Fitting a nanobody to a glycerophosphodiester phosphodiesterase

A glutamine sat on a strand of the target, a glycerophosphodiester phosphodiesterase from Bacillales, where two loops of the starting nanobody met it. Around it lay a mixed surface of acidic side chains, glycines, a histidine and a proline. All structures and binding changes described here were computational predictions rather than observations.

Target sequence: MEQLVLDMVKKKGMQEQVFITSFDHYCLERVRQLDDTIGLGLINIGASPAFFPFAKEIHCGYMSIEHQHITEPFIHRCAEEGIQLISWTVNQESDMKLAAQYPSLLICTNELELWAKVSGQNG

Starting nanobody: QVQLVESGGGLVQPGRSLRLSCAASGYTLKYHSVAWYRQAPGKQRELVASIYIGGGTDYADSVKGRFTISRDNGKNTVYLQMNSLKPEDTAVYYCNVPGNAYWGQGTQVTVSS

Co-folded model of the target and the binder:
């Protein structure tokens, strides 16, 4: 399965526009063994400092963590390690206001108009 | 992996300014967070400044107020404006994006009398 996905991404010339995310961290290892260029994202509910050595080993540039488990130390460490942190699924205005305090934090949301208002990104 | 090219370094006196450029070909920088790092001889590479997809920025405490990161999406380039340079800023400067294992050659900044 991993090789078929990689072949499709390469056939369409999209290697720079996509990254592959998974809750199955062994899947991320297999993808990296097959391709050293595609972007990888680690998905998990909990945030763990143990993810950083793993991410470094496989050159994983993204972490997607459930918003209630993201702490300020984790946000700062992601920034220091050059990892893009993604918070999901942020749908409540109060959680959006908290997330907007951190310029390094991206969110995944079903409420894009509310996010644009809260974040000032009416582009 | 992405190949980034750093430029704009040089030898300058303390208190002077330099502007570094980070360019990529075949890779659109506006869709990514971009960061500048530096590495002095015998030291680990350290984060200097970041610019995020939404336009927000962060800076290391040692450069805050003196360095400004910016991007020009029309030129597919990210800049580091370095003002009030100090001898401690002497290093090779690199830019990179999340998850990219391939570092460019960097650009040397030397601040010396």
């Amino acid at each position: 399965m991993e090789q078929l996905v990689l072949d499709m991404v390469k056939k369409k010339g999209m290697q720079e526009q996509v990254f592959i995310t998974s809750f199955d961290h062994y899947c991320l290892e297999r993808v990296r063994q097959l391709d050293d260029t595609i972007g990888l994202g680690l998905i998990n509910i909990g945030a763990s400092p143990a993810f950083f050595p793993f991410a470094k080993e496989i050159h994983c540039g993204y972490m997607s963590i459930e918003h209630q488990h993201i702490t300020e130390p984790f946000i700062h460490r992601c920034a220091e390690e050059g990892i893009q942190l993604i918070s999901w699924t942020v749908n409540q205005e109060s959680d959006m206001k908290l997330a907007a305090q951190y310029p390094s934090l991206l969110i995944c949301t079903n409420e894009l108009e509310l996010w644009a208002k809260v974040s000032g990104q009416n582009g | 992996q992405v190949q980034l090219v750093e430029s704009g370094g040089g030898l300058v006196q303390p208190g002077r300014s330099l502007r570094l450029s980070c360019a990529a070909s075949g890779y659109t920088l506006k869709y990514h967070s971009v960061a500048w790092y530096r590495q002095a001889p015998g030291k680990q590479r350290e984060l200097v400044a970041s610019i995020y997809i939404g336009g927000g920025t962060d800076y290391a405490d040692s450069v805050k107020g003196r360095f400004t990161i910016s991007r020009d999406n029309g030129k597919n380039t990210v800049y580091l404006q370095m003002n009030s340079l100090k001898p401690e800023d002497t290093a090779v400067y690199y830019c990179n994006v999340p998850g990219n294992a391939y570092w460019g050659q960097g650009t040397q900044v030397t601040v010396s009398s």

Numbering runs sequentially along each chain and follows no antibody scheme. That glutamine, target Q84, made a hydrogen bond with S33 in CDR1, the first of the nanobody's three binding loops. In CDR3, binder P98 rested on target G61 and Q84, A101 lay against target H59, and Y102 hydrogen-bonded to target D36. Elsewhere, binder Y52 in CDR2 covered target P103 and S104, Y27 in CDR1 met target E16, and framework Q1 touched target T37. Each candidate was made from the running best, initially this design.

The first candidate was Y27→N + H32→W + Y102→K. Binder Y27 had leaned on target E16, H32 in CDR1 had grazed target E16 and Y62, and Y102 had bonded to target D36. The combination was predicted to be deleterious, and no reliable pose emerged. Losing two tyrosine rings or crowding in a tryptophan could each have been responsible.

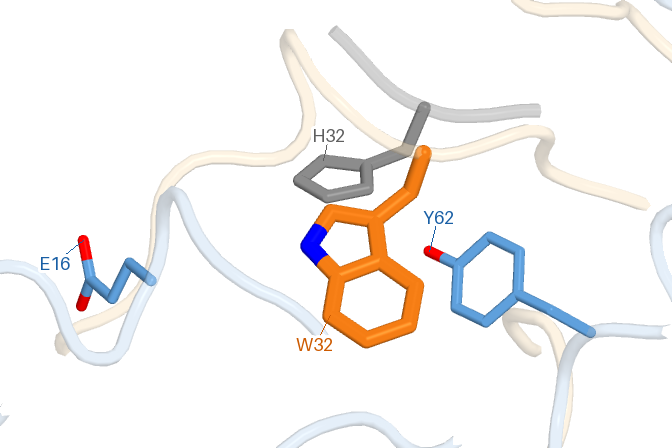
H32→W near target E16 and Y62, with the old side chain in gray, the new one in orange and target residues in blue. Dashes in these pictures mark polar contacts in a single prediction; the discussion ignores those that don't recur across predictions.

Next, Y27→E + S33→G + Y102→R changed the binder residues that met target E16, Q84 and D36, respectively. The prediction was strongly deleterious, and the nanobody could not be placed with confidence. Glutamate may have been repelled by target E16, and glycine had no hydroxyl to offer Q84, though these effects could not be separated from the loss of Y102.

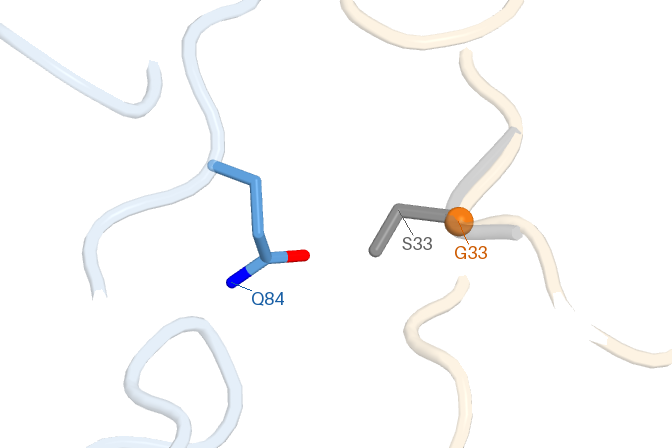
S33→G beside target Q84, with the variant laid onto the earlier pose.

P98→V replaced the CDR3 proline that had rested on target G61 and Q84. This substitution was predicted to be strongly beneficial, and it entered the running best. Valine kept the contact with Q84 while the pose shifted. Framework L47 reached target A79, and the backbone of binder G99 hydrogen-bonded to that of target G82. Binder Y102 traded its earlier bond with target D36 for one to that residue's backbone, and S33 lost its bond to target Q84. Proline restricts the shapes a chain can take, so removing it plausibly let CDR3 settle into a better fit.

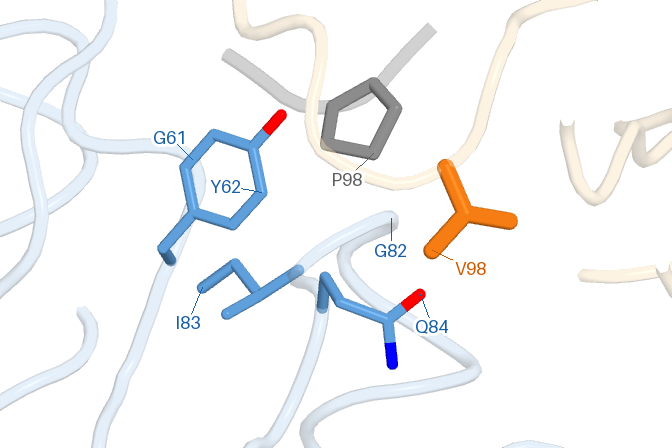
P98→V among target G61, Y62, G82, I83 and Q84.

On that background came Y52→Q + N100→L + Y102→R. Binder Y52 had covered target P103 and S104, N100 in CDR3 had brushed target G82, and Y102 had met target H59 and the D36 backbone. Together the changes were predicted to be strongly deleterious. There was no dependable pose to inspect, but exchanging two rings for flexible polar side chains may have cost packing surface.

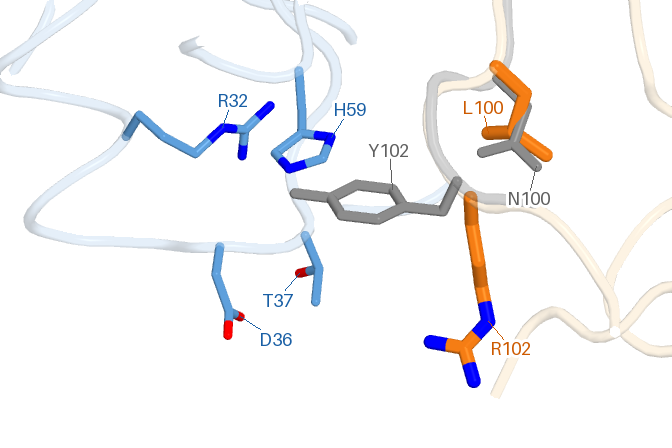
Y102→R + N100→L overlaid on the earlier pose, with target R32, D36, T37 and H59.

G26→V + V98→F + A101→G altered a CDR1 glycine that had only grazed target E16, the valine on target Q84 and the alanine against target H59. The set was predicted to be beneficial, and all three substitutions were carried into the running best. Binder V26 now pressed on target E16, F98 spread across target A79, G82, Q84 and S104, and the backbone of G101 hydrogen-bonded to target H59. Framework Y37 joined in, lying against target E80 and bonding to the backbone of A79 and G82.

A broad ring probably suited this patch because target G82, with no side chain, left room for a close approach. Glycine at binder position 101 may likewise have let the loop draw nearer to H59. Since the substitutions arrived together, none could be given the credit alone.

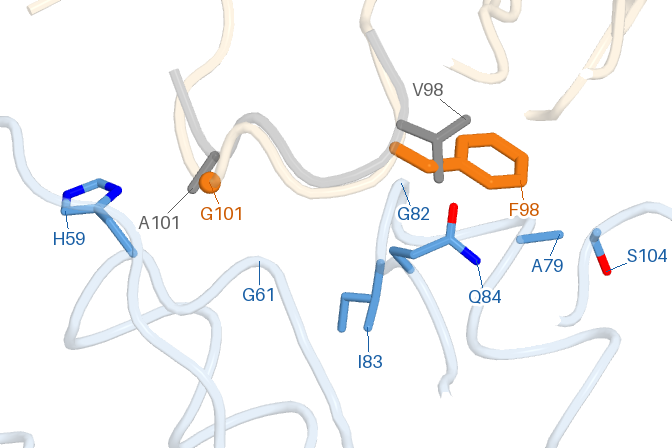
V98→F + A101→G with target H59, A79, G82, Q84 and S104.

The following candidate was V26→K + Y52→V + I53→Y. Binder V26 had touched target E16, Y52 had lain over target P103 and S104, and its CDR2 neighbor I53 had just reached target L106. The predicted effect was strongly deleterious, with no trustworthy pose. Any attraction between lysine and E16 was apparently insufficient, perhaps because moving the aromatic ring one place along CDR2 spoiled the fit.

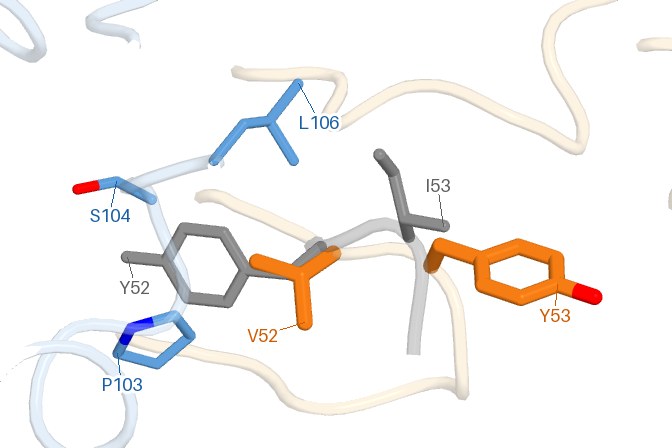
Y52→V + I53→Y placed on the earlier pose, beside target P103, S104 and L106.

G101→T changed only the glycine whose backbone had bonded to target H59. It was predicted to be strongly deleterious and left the pose uncertain. Alanine had been accommodated here in earlier designs, so the likely trouble was threonine's larger, branched side chain, which could have crowded the target or bent the loop.

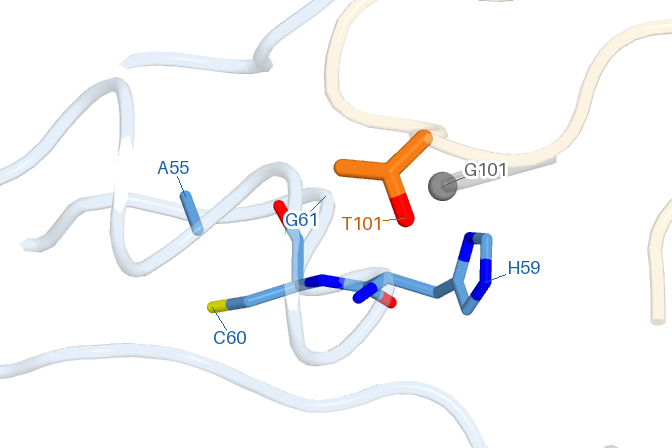
G101→T laid onto the earlier pose, near target A55, H59, C60 and G61.

Y52→F removed the hydroxyl from the ring covering target P103 and S104. The prediction was essentially neutral, and the running best kept its tyrosine. Phenylalanine sat against the same residues, suggesting that the ring did the work. Aromatic faces often pair well with the nonpolar ring of a proline.

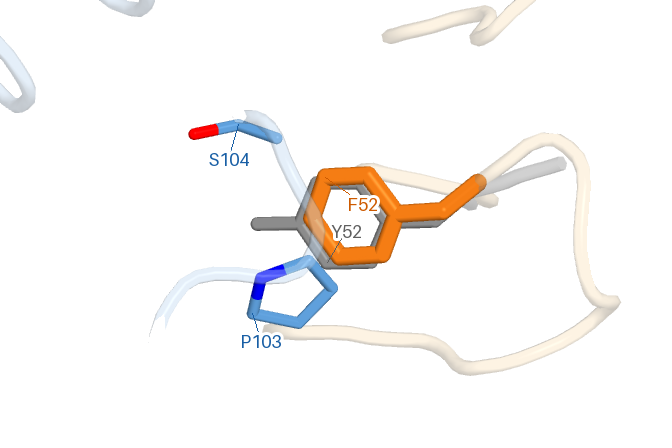
Y52→F beside target P103 and S104.

Y52→E put an acid in place of that same ring over target P103 and S104. This was predicted to be strongly deleterious, and no convincing complex formed. Glutamate lacks a broad nonpolar face and favors water, which probably made it a poor cover for proline.

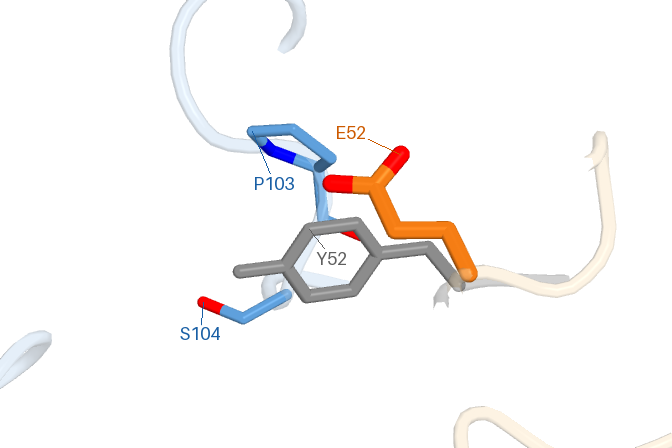
Y52→E superimposed on the earlier pose, with target P103 and S104.

Then came V26→N + N100→T + Y102→S. In the running best, V26 met target E16, N100 skimmed target G82, and Y102 nestled against target R32, D36 and H59 while bonding to the D36 backbone. The candidate came out as strongly deleterious in the prediction. N26 scarcely reached E16, and neither T100 nor S102 held a steady contact. Binder F98 also lost target S104, and G101 lost its bond to target H59, hinting that the disturbance had spread along CDR3.

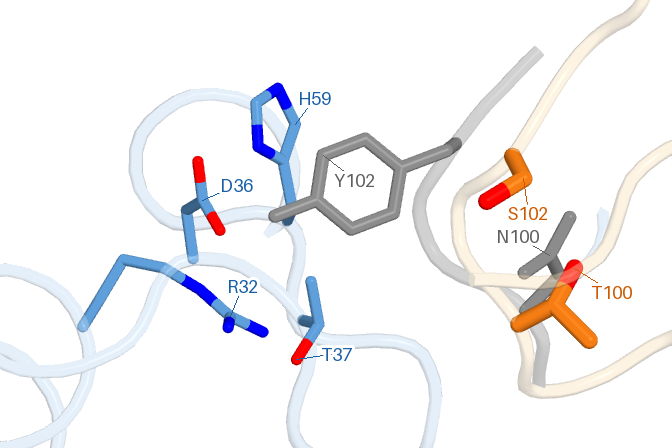
Y102→S + N100→T with target R32, D36, T37 and H59.

Y52→K + F98→G + Y102→L exchanged three binder rings, which had sat on target P103 and S104, on the patch around G82, and against R32, D36 and H59. A strongly deleterious effect was predicted, without a reliable pose. The loss of so much packing surface was a plausible cause, although each position's share remained unknown.

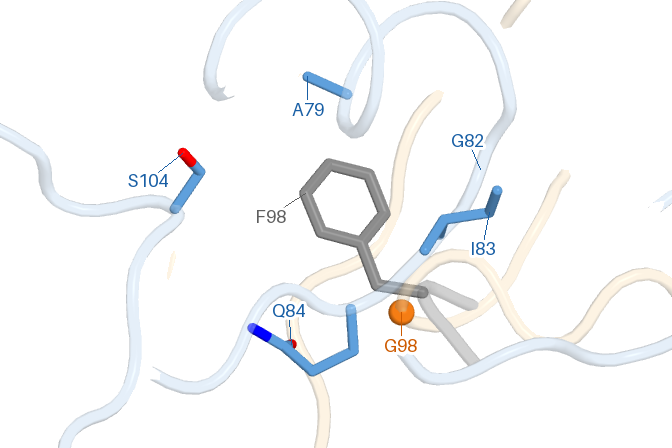
F98→G set onto the earlier pose, among target A79, G82, I83, Q84 and S104.

Y102→Q changed just the tyrosine that lay against target R32, D36 and H59. It was predicted to be strongly deleterious. Glutamine found no lasting contact, binder Q1 came away from target T37, and the bond from G101 to target H59 disappeared. An ability to form hydrogen bonds was evidently not enough, and the ring may have braced neighboring contacts as well as making its own.

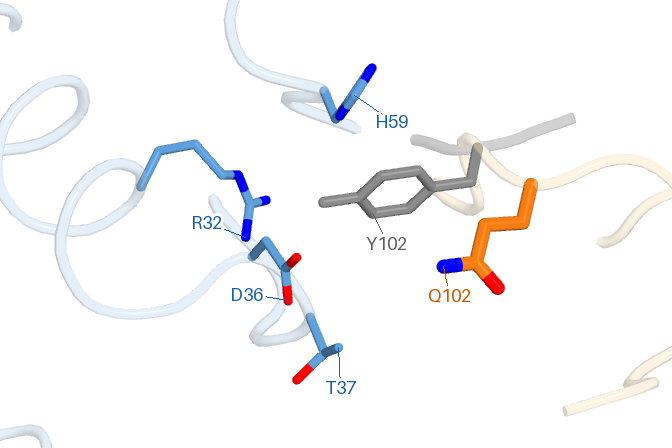
Y102→Q near target R32, D36, T37 and H59.

With Y52→P, a proline took over the CDR2 position facing target P103 and S104. The computed outcome was strongly deleterious, and the nanobody's placement became unclear. Proline's small ring probably could not cover the same surface, and it may also have distorted the backbone.

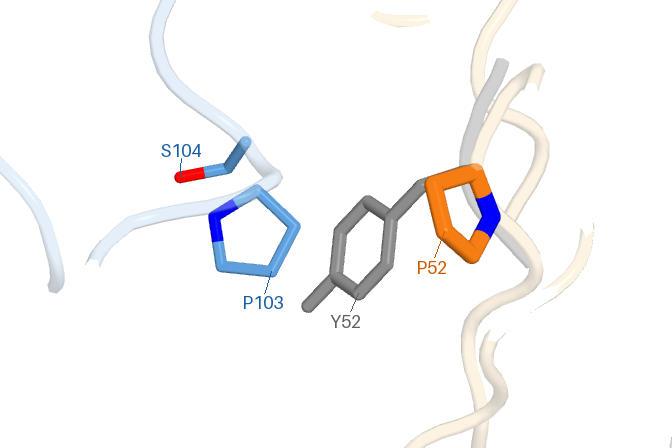
Y52→P overlaid on the earlier pose, beside target P103 and S104.

Y102→I offered a branched, nonpolar side chain where tyrosine had met target R32, D36 and H59. The substitution was predicted to be deleterious, though less so than glutamine. Isoleucine only brushed D36 and H59, and binder G101 again lost its hydrogen bond. Nonpolar bulk seemed a partial substitute at most for tyrosine's reach, flat face and hydroxyl.

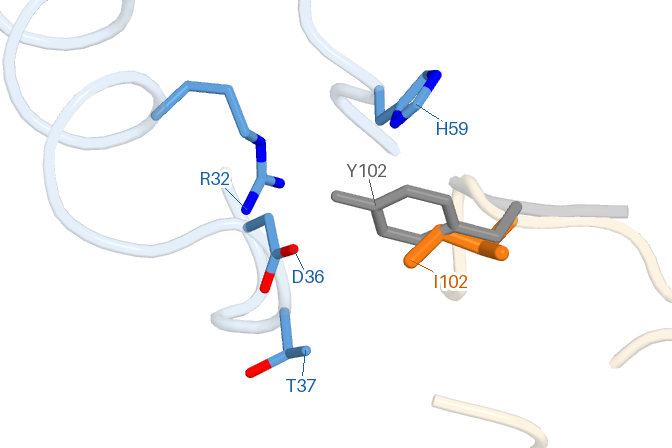
Y102→I with target R32, D36, T37 and H59.

V26→I + S33→D + F98→E replaced the valine on target E16, a serine lightly touching target Q84, and the ring spanning target A79, G82, Q84 and S104. This candidate was predicted to be strongly deleterious and yielded no firm pose. Two new acids facing a largely uncharged patch may have been costly to bury, while the effect of isoleucine could not be told apart.

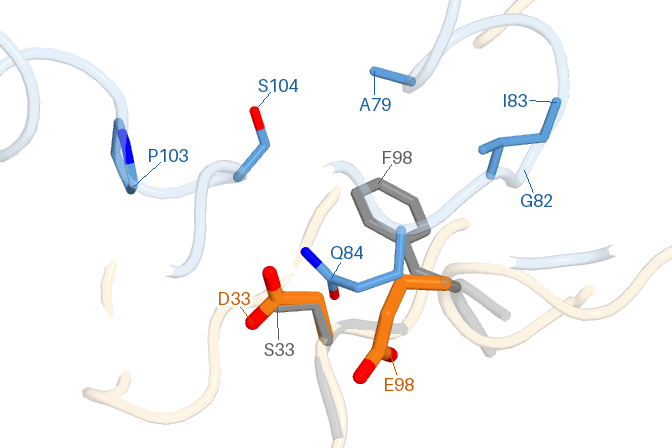
F98→E + S33→D laid onto the earlier pose, with target A79, G82, Q84, P103 and S104.

In V26→G + F98→K + G101→A, the binder residues contacting target E16 and H59 returned to their starting identities, and lysine replaced the ring over target G82 and Q84. The prediction was strongly deleterious, with the pose unresolved. G26 and A101 had both appeared in well-defined complexes, so suspicion fell on the charged lysine, though it was never tried alone.

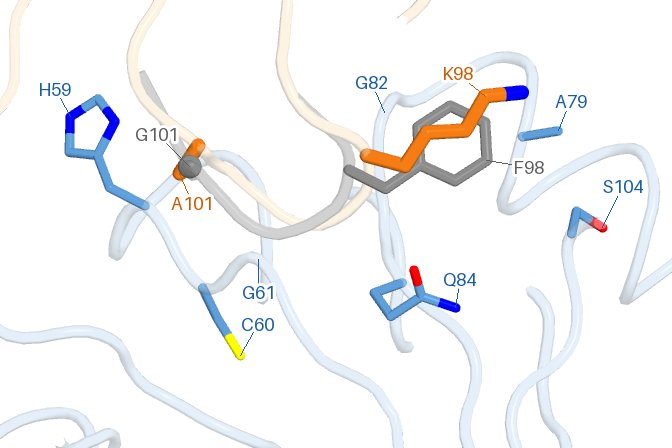
F98→K + G101→A placed on the earlier pose, near target H59, G61, A79, G82, Q84 and S104.

D58→E + F98→P + G101→D changed a CDR2 aspartate with no steady target contact, the ring over target G82 and Q84, and the glycine bonded to target H59. The trio was predicted to be strongly deleterious, and no credible pose resulted. Proline had already fared worse than valine at position 98, and aspartate may have been too large for position 101.

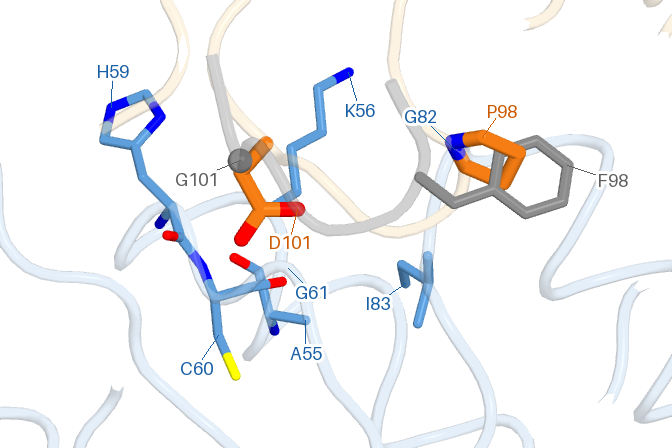
F98→P + G101→D superimposed on the earlier pose, with target A55, K56, H59, G61 and G82.

The best design overall was therefore G26→V + P98→F + A101→G relative to the start. Together these substitutions were predicted to be strongly beneficial, with moderate confidence in the modelled interface.

Final nanobody: QVQLVESGGGLVQPGRSLRLSCAASVYTLKYHSVAWYRQAPGKQRELVASIYIGGGTDYADSVKGRFTISRDNGKNTVYLQMNSLKPEDTAVYYCNVFGNGYWGQGTQVTVSS

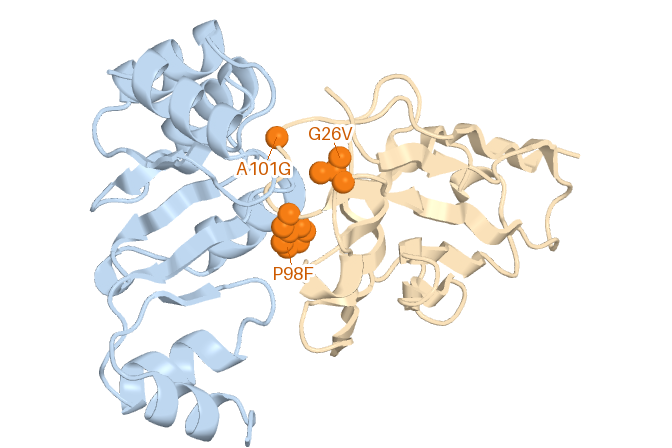
The whole final complex, with the target in pale blue, the binder in pale orange and side chains that differ from the start as orange spheres.

Against this target, the predictions favored an interface carried mainly by CDR3. Binder position 98 did best with a nonpolar side chain: valine improved on proline, and the best design had phenylalanine across target A79, G82, Q84 and S104. Position 101 favored a very small residue, with the backbones of G101 and G99 bonding to target H59 and G82. Position 102 favored tyrosine against target R32, D36 and H59. Outside CDR3, position 52 called for an aromatic ring over target P103 and S104, with or without a hydroxyl. Binder V26 and framework Q1, Y37 and L47 supplied supporting contacts whose separate value went untested.

The predictions argued against removing the aromatic rings at binder positions 52 and 102 or adding bulk at 101. They also disfavored charge or glycine at 98, although that evidence came only from combined substitutions. Despite the acidic residues around the site, no candidate that added lysine or arginine improved predicted binding, and the preference was for well-placed rings and close backbone hydrogen bonds.